Nanobody variants against a Stappiaceae acylphosphatase

A tryptophan on a helix, beside the edge of a beta sheet, was the most distinctive residue of this site on an acylphosphatase from Stappiaceae. All structures and binding effects described here were predicted by computation, and none was measured.

The target sequence was: MTQDPLTVHLLIEGRVQGVGYRAWCAEEAVARDLSGWARNLKTGAVEAVISGPSDTVVDMMDALWHGPALARVTSVSDLEPVEPATGRFTVRETV

The starting nanobody, numbered sequentially rather than by an antibody scheme, was: EVQLLESGGGLVQPGGSLRLSCAASGFFFLVHFLSWVRQAPGKGPEWVSGIMVSSGVTYYARSVEGRFTISRDNSKNTLYLQMNSLRAEDTAVYYCAKGEKPYGDDEDGKYDHRGQGTLVTVSS

Structure prediction before any mutation:
């Protein structure tokens, strides 16, 4: 099945730090064979880039709204467009 | 650059129906939680309904559940509110809003942007 690629650059807000969100995000992205990265921001938010087939990215976005069990996601919004990510999904250092 | 433009309001009799539209631009529609919020004369804003645009999962205030239906058309970047079985207490200016998903009882979300609103008047 061929699908158009989609890349999203996301700001995820709520109770999303200190709850294992980045590690969970990486695990879910790897399970779906998606590329990108996630990191904490000093504002308390999580920033992520997700790249892959469009229907898989959409499924991942639904998962991101839920997060791991201790998370309470209140907002997911787009940030400035970025080039598609490739390769292994990674966790980046807090900025 | 974010724009939300509501339309479809008007005067309708009790028990009647009305469909509101909200044309959205200036943001990536698919990733957001979008809501309808209403404000009756002399009252504060009341969250009415919301939708996770990506999955299509919908949420309703108890006051409208079973009577109102939120939906969207991703190809047109447009949010809809179908209002049935309208009552006088539904009279308000209705706003389309972009912002946080509400959690807990009756708390309004925080909204980045909302449109100018469209007036719905329900009266005999």
């Amino acid at each position: 099945m061929t699908q158009d690629p989609l890349t999203v650059h996301l700001l995820i807000e709520g109770r999303v730090q200190g709850v294992g969100y980045r590690a969970w995000c990486a695990e879910e992205a790897v399970a779906r064979d998606l590329s990108g990265w996630a990191r904490n921001l000093k504002t308390g938010a999580v920033e992520a880039v997700i790249s892959g087939p469009s229907d898989t990215v959409v499924d991942m976005m639904d998962a991101l709204w839920h997060g791991p069990a201790l998370a309470r996601v209140t907002s997911v919004s787009d940030l400035e467009p970025v080039e598609p990510a490739t390769g292994r999904f990674t966790v980046r250092e807090t900025v | 650059e974010v724009q939300l433009l509501e339309s479809g309001g008007g005067l309708v009799q009790p028990g009647g129906s009305l469909r509101l539209s909200c044309a959205a631009s200036g943001f990536f529609f698919l990733v957001h939680f979008l809501s309808w919020v209403r404000q009756a004369p002399g009252k504060g804003p009341e969250w009415v309904s919301g939708i996770m645009v990506s999955s299509g999962v919908t949420y309703y205030a108890r006051s409208v559940e079973g009577r109102f239906t939120i939906s969207r058309d991703n190809s047109k970047n447009t949010l809809y509110l179908q209002m049935n079985s309208l009552r006088a207490e539904d009279t308000a200016v209705y706003y389309c809003a972009k912002g946080e998903k509400p959690y807990g009882d009756d708390e309004d979300g925080k909204y980045d942007h909302r449109g100018q609103g469209t007036l719905v008047t329900v009266s005999s």

The nanobody's CDR1 loop lay across helix and sheet, CDR2 met the helix at target D62 and W65, and CDR3 followed target R72 to T74. Each variant was made from, and compared with, the best design so far, called the template.

The first variant combined F28L in CDR1 with V57K in CDR2. F28 had rested against target L6, V8 and D78, while V57 had no lasting contact. The pair was expected to enhance affinity and became the template. L28 kept the backbone hydrogen bond to D78, binder V31 gained target V76, and binder K101 reached W65, though binder L30 lost target M61. The smaller leucine may have let the loops settle differently, but neither change was tested alone.

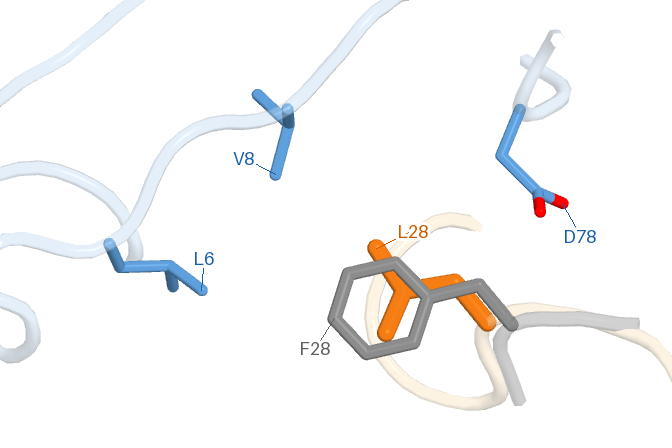
F28L beside target L6, V8 and D78, with the old side chain gray, the new one orange and target residues blue. These views use one predicted model apiece and draw its polar contacts as dashes; the discussion ignores those that don't recur across predictions.

V31E replaced a CDR1 valine nestled among target L10, M61, V76 and S77. It was predicted to destabilize the complex severely. No reliable binding arrangement emerged, probably because burying a charge in this largely nonpolar patch is costly.

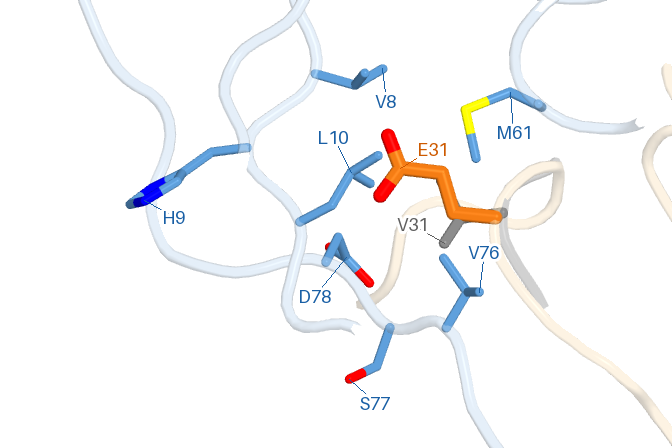
V31E overlaid on the template pose, among target L10, M61, V76 and S77.

Next door, H32E changed a histidine that touched target S77 and hydrogen-bonded to D78. A large loss of affinity was expected. The nanobody could not be placed with confidence, plausibly because glutamate would repel that aspartate.

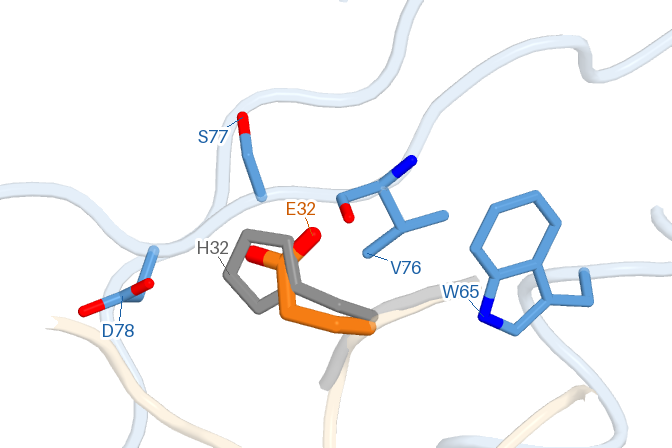
H32E overlaid on the template pose, near target S77 and D78.

In CDR3, G99A added a methyl group to a residue that only grazed target T74. This was predicted to be highly damaging, and left the pose uncertain. So faint a contact did not explain the result; perhaps the loop needed glycine's compactness or backbone freedom.

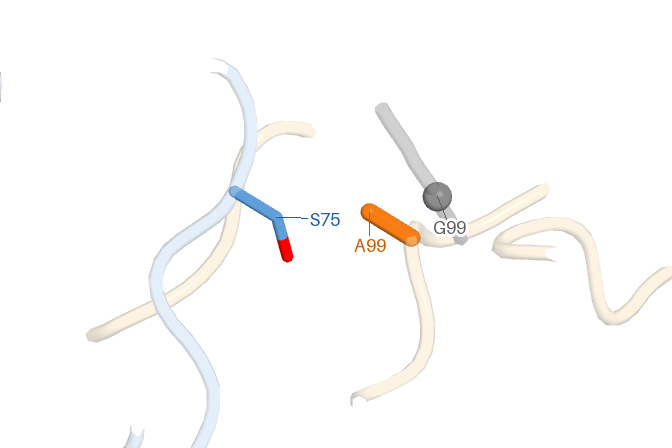
G99A overlaid on the template pose, beside target S75.

M52I altered a CDR2 methionine lying against target W65. It was predicted to stabilize the complex and was carried forward. Isoleucine kept the tryptophan contact, and binder L30 regained target M61. A stiffer, branched side chain may have offered the ring a better-ordered surface.

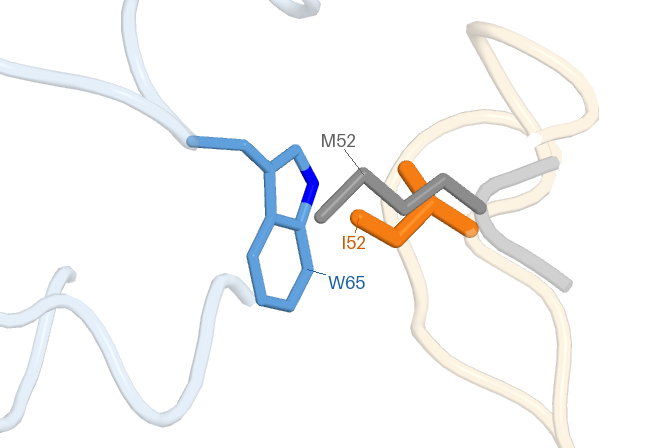
M52I beside target W65.

The next variant combined V31A, S54L, K57E and Y103E. V31 had occupied the patch around target L10, S54 had brushed target M61, D62 and W65, and K57 had no steady partner. Y103 had lain along target R72 to T74, hydrogen-bonding to the V73 backbone. Together the changes were predicted to be advantageous, and all entered the template.

L54 now pressed against target M61 and D62, A31 only skimmed its patch, and E103 kept target R72 and T74 without the hydrogen bond. Binder H32 gained a bond to the D78 backbone and binder E100 reached target S75, while L30 again lost M61. Better helix coverage and a closer CDR1 fit were plausible reasons, though no single change could be credited.

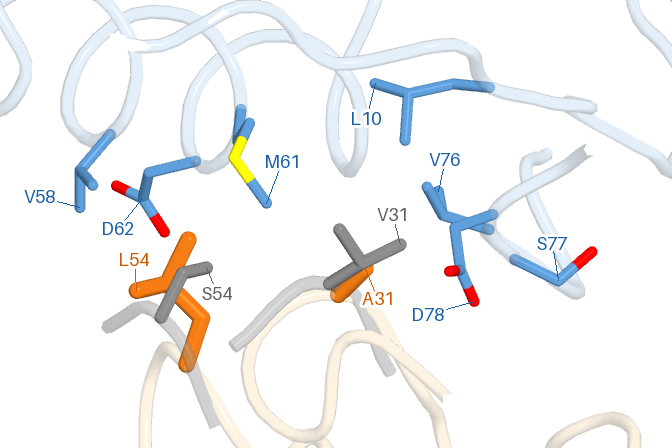
V31A and S54L with target L10, M61, D62 and S77.

L28V and E103R came together. L28 had contacted target V8 and D78, and E103 target R72 and T74. The pair was expected to reduce affinity sharply, and no dependable pose was found. Valine may have been too short, or the new arginine may have been repelled by R72.

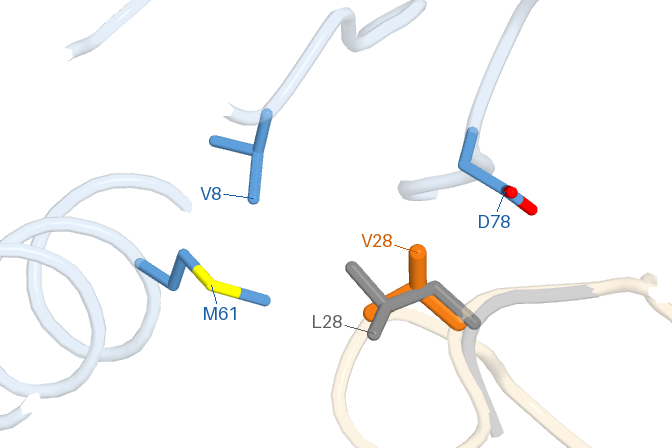
L28V overlaid on the template pose, near target V8, M61 and D78.

Another variant carried F27L, L30I, L54N and G99A. F27 and G99 had lightly touched target D78 and S75, respectively, while L30 met target V58 and L54 met M61 and D62. The set was predicted to destabilize the complex greatly. The pose shifted: I30 met M61, and N54 hydrogen-bonded to D62 and the V58 backbone, but binder H32 lost its bond to the D78 backbone and binder E100 left S75. G99A, already unfavorable alone, was a likely contributor.

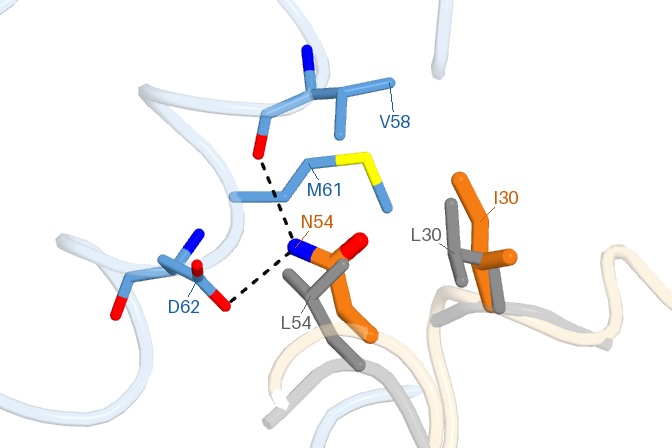
L54N and L30I with target V58, M61 and D62.

A31M was paired with K101N. A31 had skimmed the patch around target L10, while K101 lay against target W65 and T74 and bonded to T74 backbone to backbone. The prediction was severe damage, with no trustworthy pose. Methionine might have crowded the patch, or asparagine might have lacked the reach of lysine's long hydrocarbon stem.

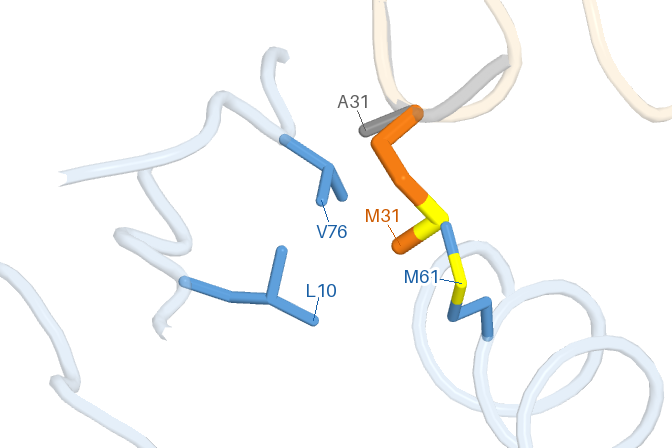
A31M overlaid on the template pose, among target L10, M61 and V76.

Then came L28N, I52W, E100N and K101L. L28 had touched target V8 and D78, I52 touched W65, and K101 touched W65 and T74. E100 had contacted S75 and hydrogen-bonded to T74, close to the like charge of target E13. Affinity was expected to fall steeply. Without a credible pose the cause stayed open, although a bulky tryptophan facing W65 was one candidate.

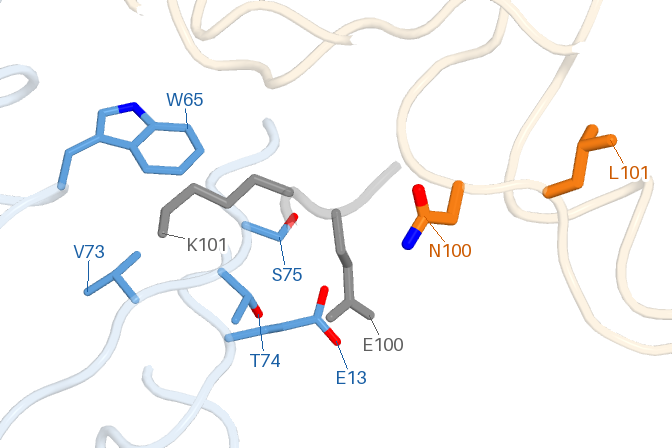
E100N and K101L overlaid on the template pose, with target E13, W65, T74 and S75.

H32V and L54F changed the histidine bonded to target D78 and the leucine covering target M61 and D62. This variant was predicted to be strongly destabilizing, and its placement was unresolved. Valine cannot make histidine's side-chain hydrogen bonds, which probably mattered, though the larger phenylalanine could also have interfered.

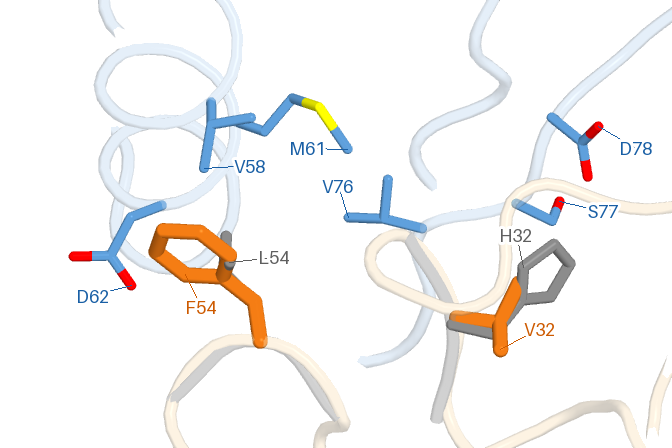
L54F and H32V overlaid on the template pose, with target M61, D62, S77 and D78.

A31V, H32S, K101L and D108G were tried as a group. A31 had grazed the target's L10 patch, H32 had held D78, K101 had spanned W65 and T74, and binder D108 had no stable contact. The group was predicted to be very damaging and gave no convincing pose. Serine may have been too short to reach D78, but every variant replacing K101 had also fared badly, so the effects could not be separated.

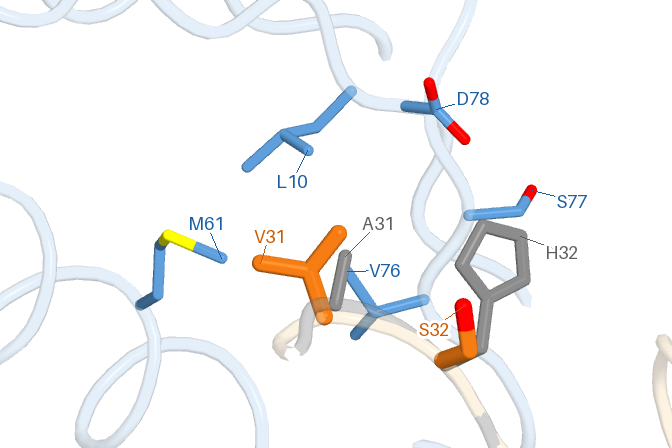
A31V and H32S overlaid on the template pose, with target L10, M61, S77 and D78.

L30M lengthened a CDR1 side chain that leaned on target V58. It was expected to reduce affinity substantially. Methionine touched both V58 and M61, so the contacts did not account for the loss; ordering a more flexible chain may have carried a cost.

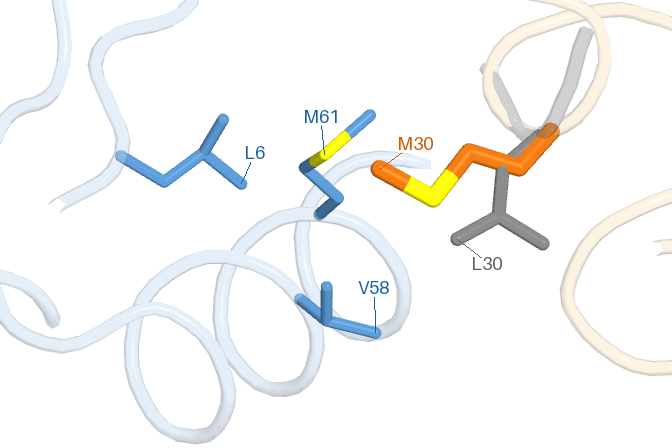
L30M near target L6, V58 and M61.

A31V was also combined with E100T, changing the alanine over target L10 and the glutamate on target T74 and S75. These changes were predicted to destabilize the complex. V31 packed against target L10, V76 and S77, but binder H32 lost its bond to the D78 backbone, and T100 made no hydrogen bond to T74. The lost bonds may have outweighed both the added packing and the removal of a like charge near target E13.

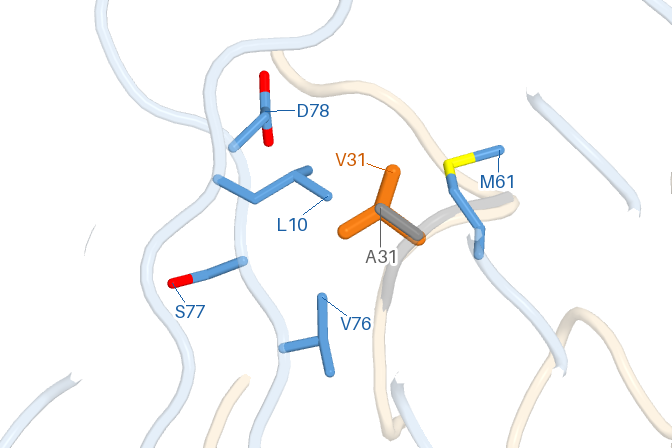
A31V among target L10, V76, S77 and D78.

F33Y added a hydroxyl to the CDR1 ring resting on target W65. Reduced affinity was expected. Tyrosine kept that contact, and binder L54 gained target V58, so the contacts offered no explanation. Possibly the hydroxyl was shielded from water without finding a partner.

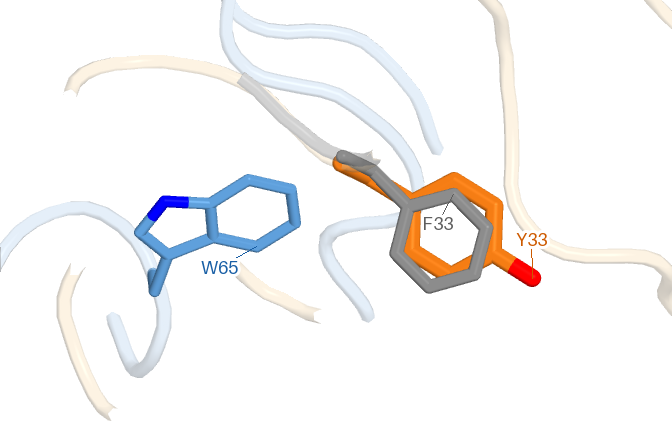
F33Y beside target W65.

A31I and E100Y enlarged the alanine by target L10 and the glutamate by target T74 and S75. The combination was predicted to be highly damaging. I31 contacted target M61, S77 and D78, and Y100 hydrogen-bonded to target E13 instead of T74. Binder H32 again lost its bond to the D78 backbone, suggesting that bulk at position 31 held CDR1 off the strand, although position 100 had changed too.

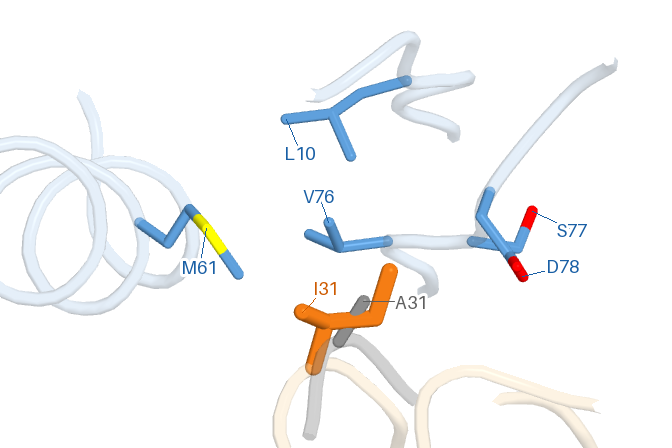
A31I among target L10, M61, S77 and D78.

The best design overall carried F28L, V31A, M52I, S54L, V57E (by way of lysine) and Y103E. It had a confidently modelled interface and was expected to have much higher affinity than the start.

Its sequence was: EVQLLESGGGLVQPGGSLRLSCAASGFLFLAHFLSWVRQAPGKGPEWVSGIIVLSGETYYARSVEGRFTISRDNSKNTLYLQMNSLRAEDTAVYYCAKGEKPEGDDEDGKYDHRGQGTLVTVSS

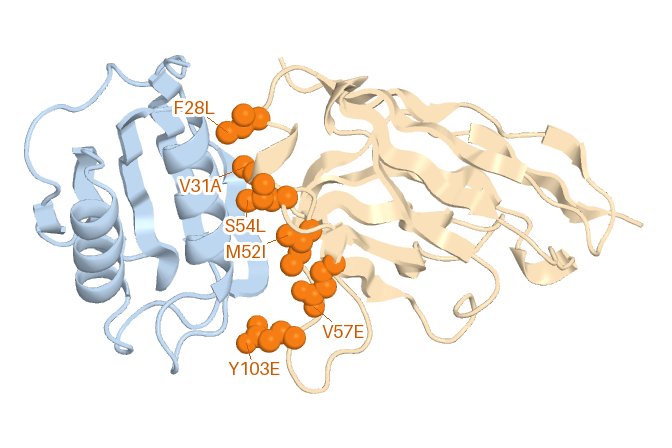
The final complex, with the target pale blue, the nanobody pale orange and side chains that differ from the start as orange spheres.

Along the target's strand, the predictions favored hydrogen bonds: binder H32 and the backbone of L28 to target D78, and binder E100 and the backbone of K101 to target T74. On the helix they favored nonpolar contact, with binder F33, I52 and the stem of K101 around target W65, and leucines at binder positions 30 and 54 covering target V58, M61 and D62. The preferred design also kept glycine at 99, alanine at 31 and a glutamate at 103 beside target R72, though the latter two were never tested alone.

The predictions disfavored acidic side chains at binder positions 31 and 32, methionine at 30, tyrosine at 33 and even alanine at 99, along with every combination that replaced H32 or K101. Extra contacts alone were not enough, and they appeared to be a poor trade when the hydrogen bonds to the strand were lost.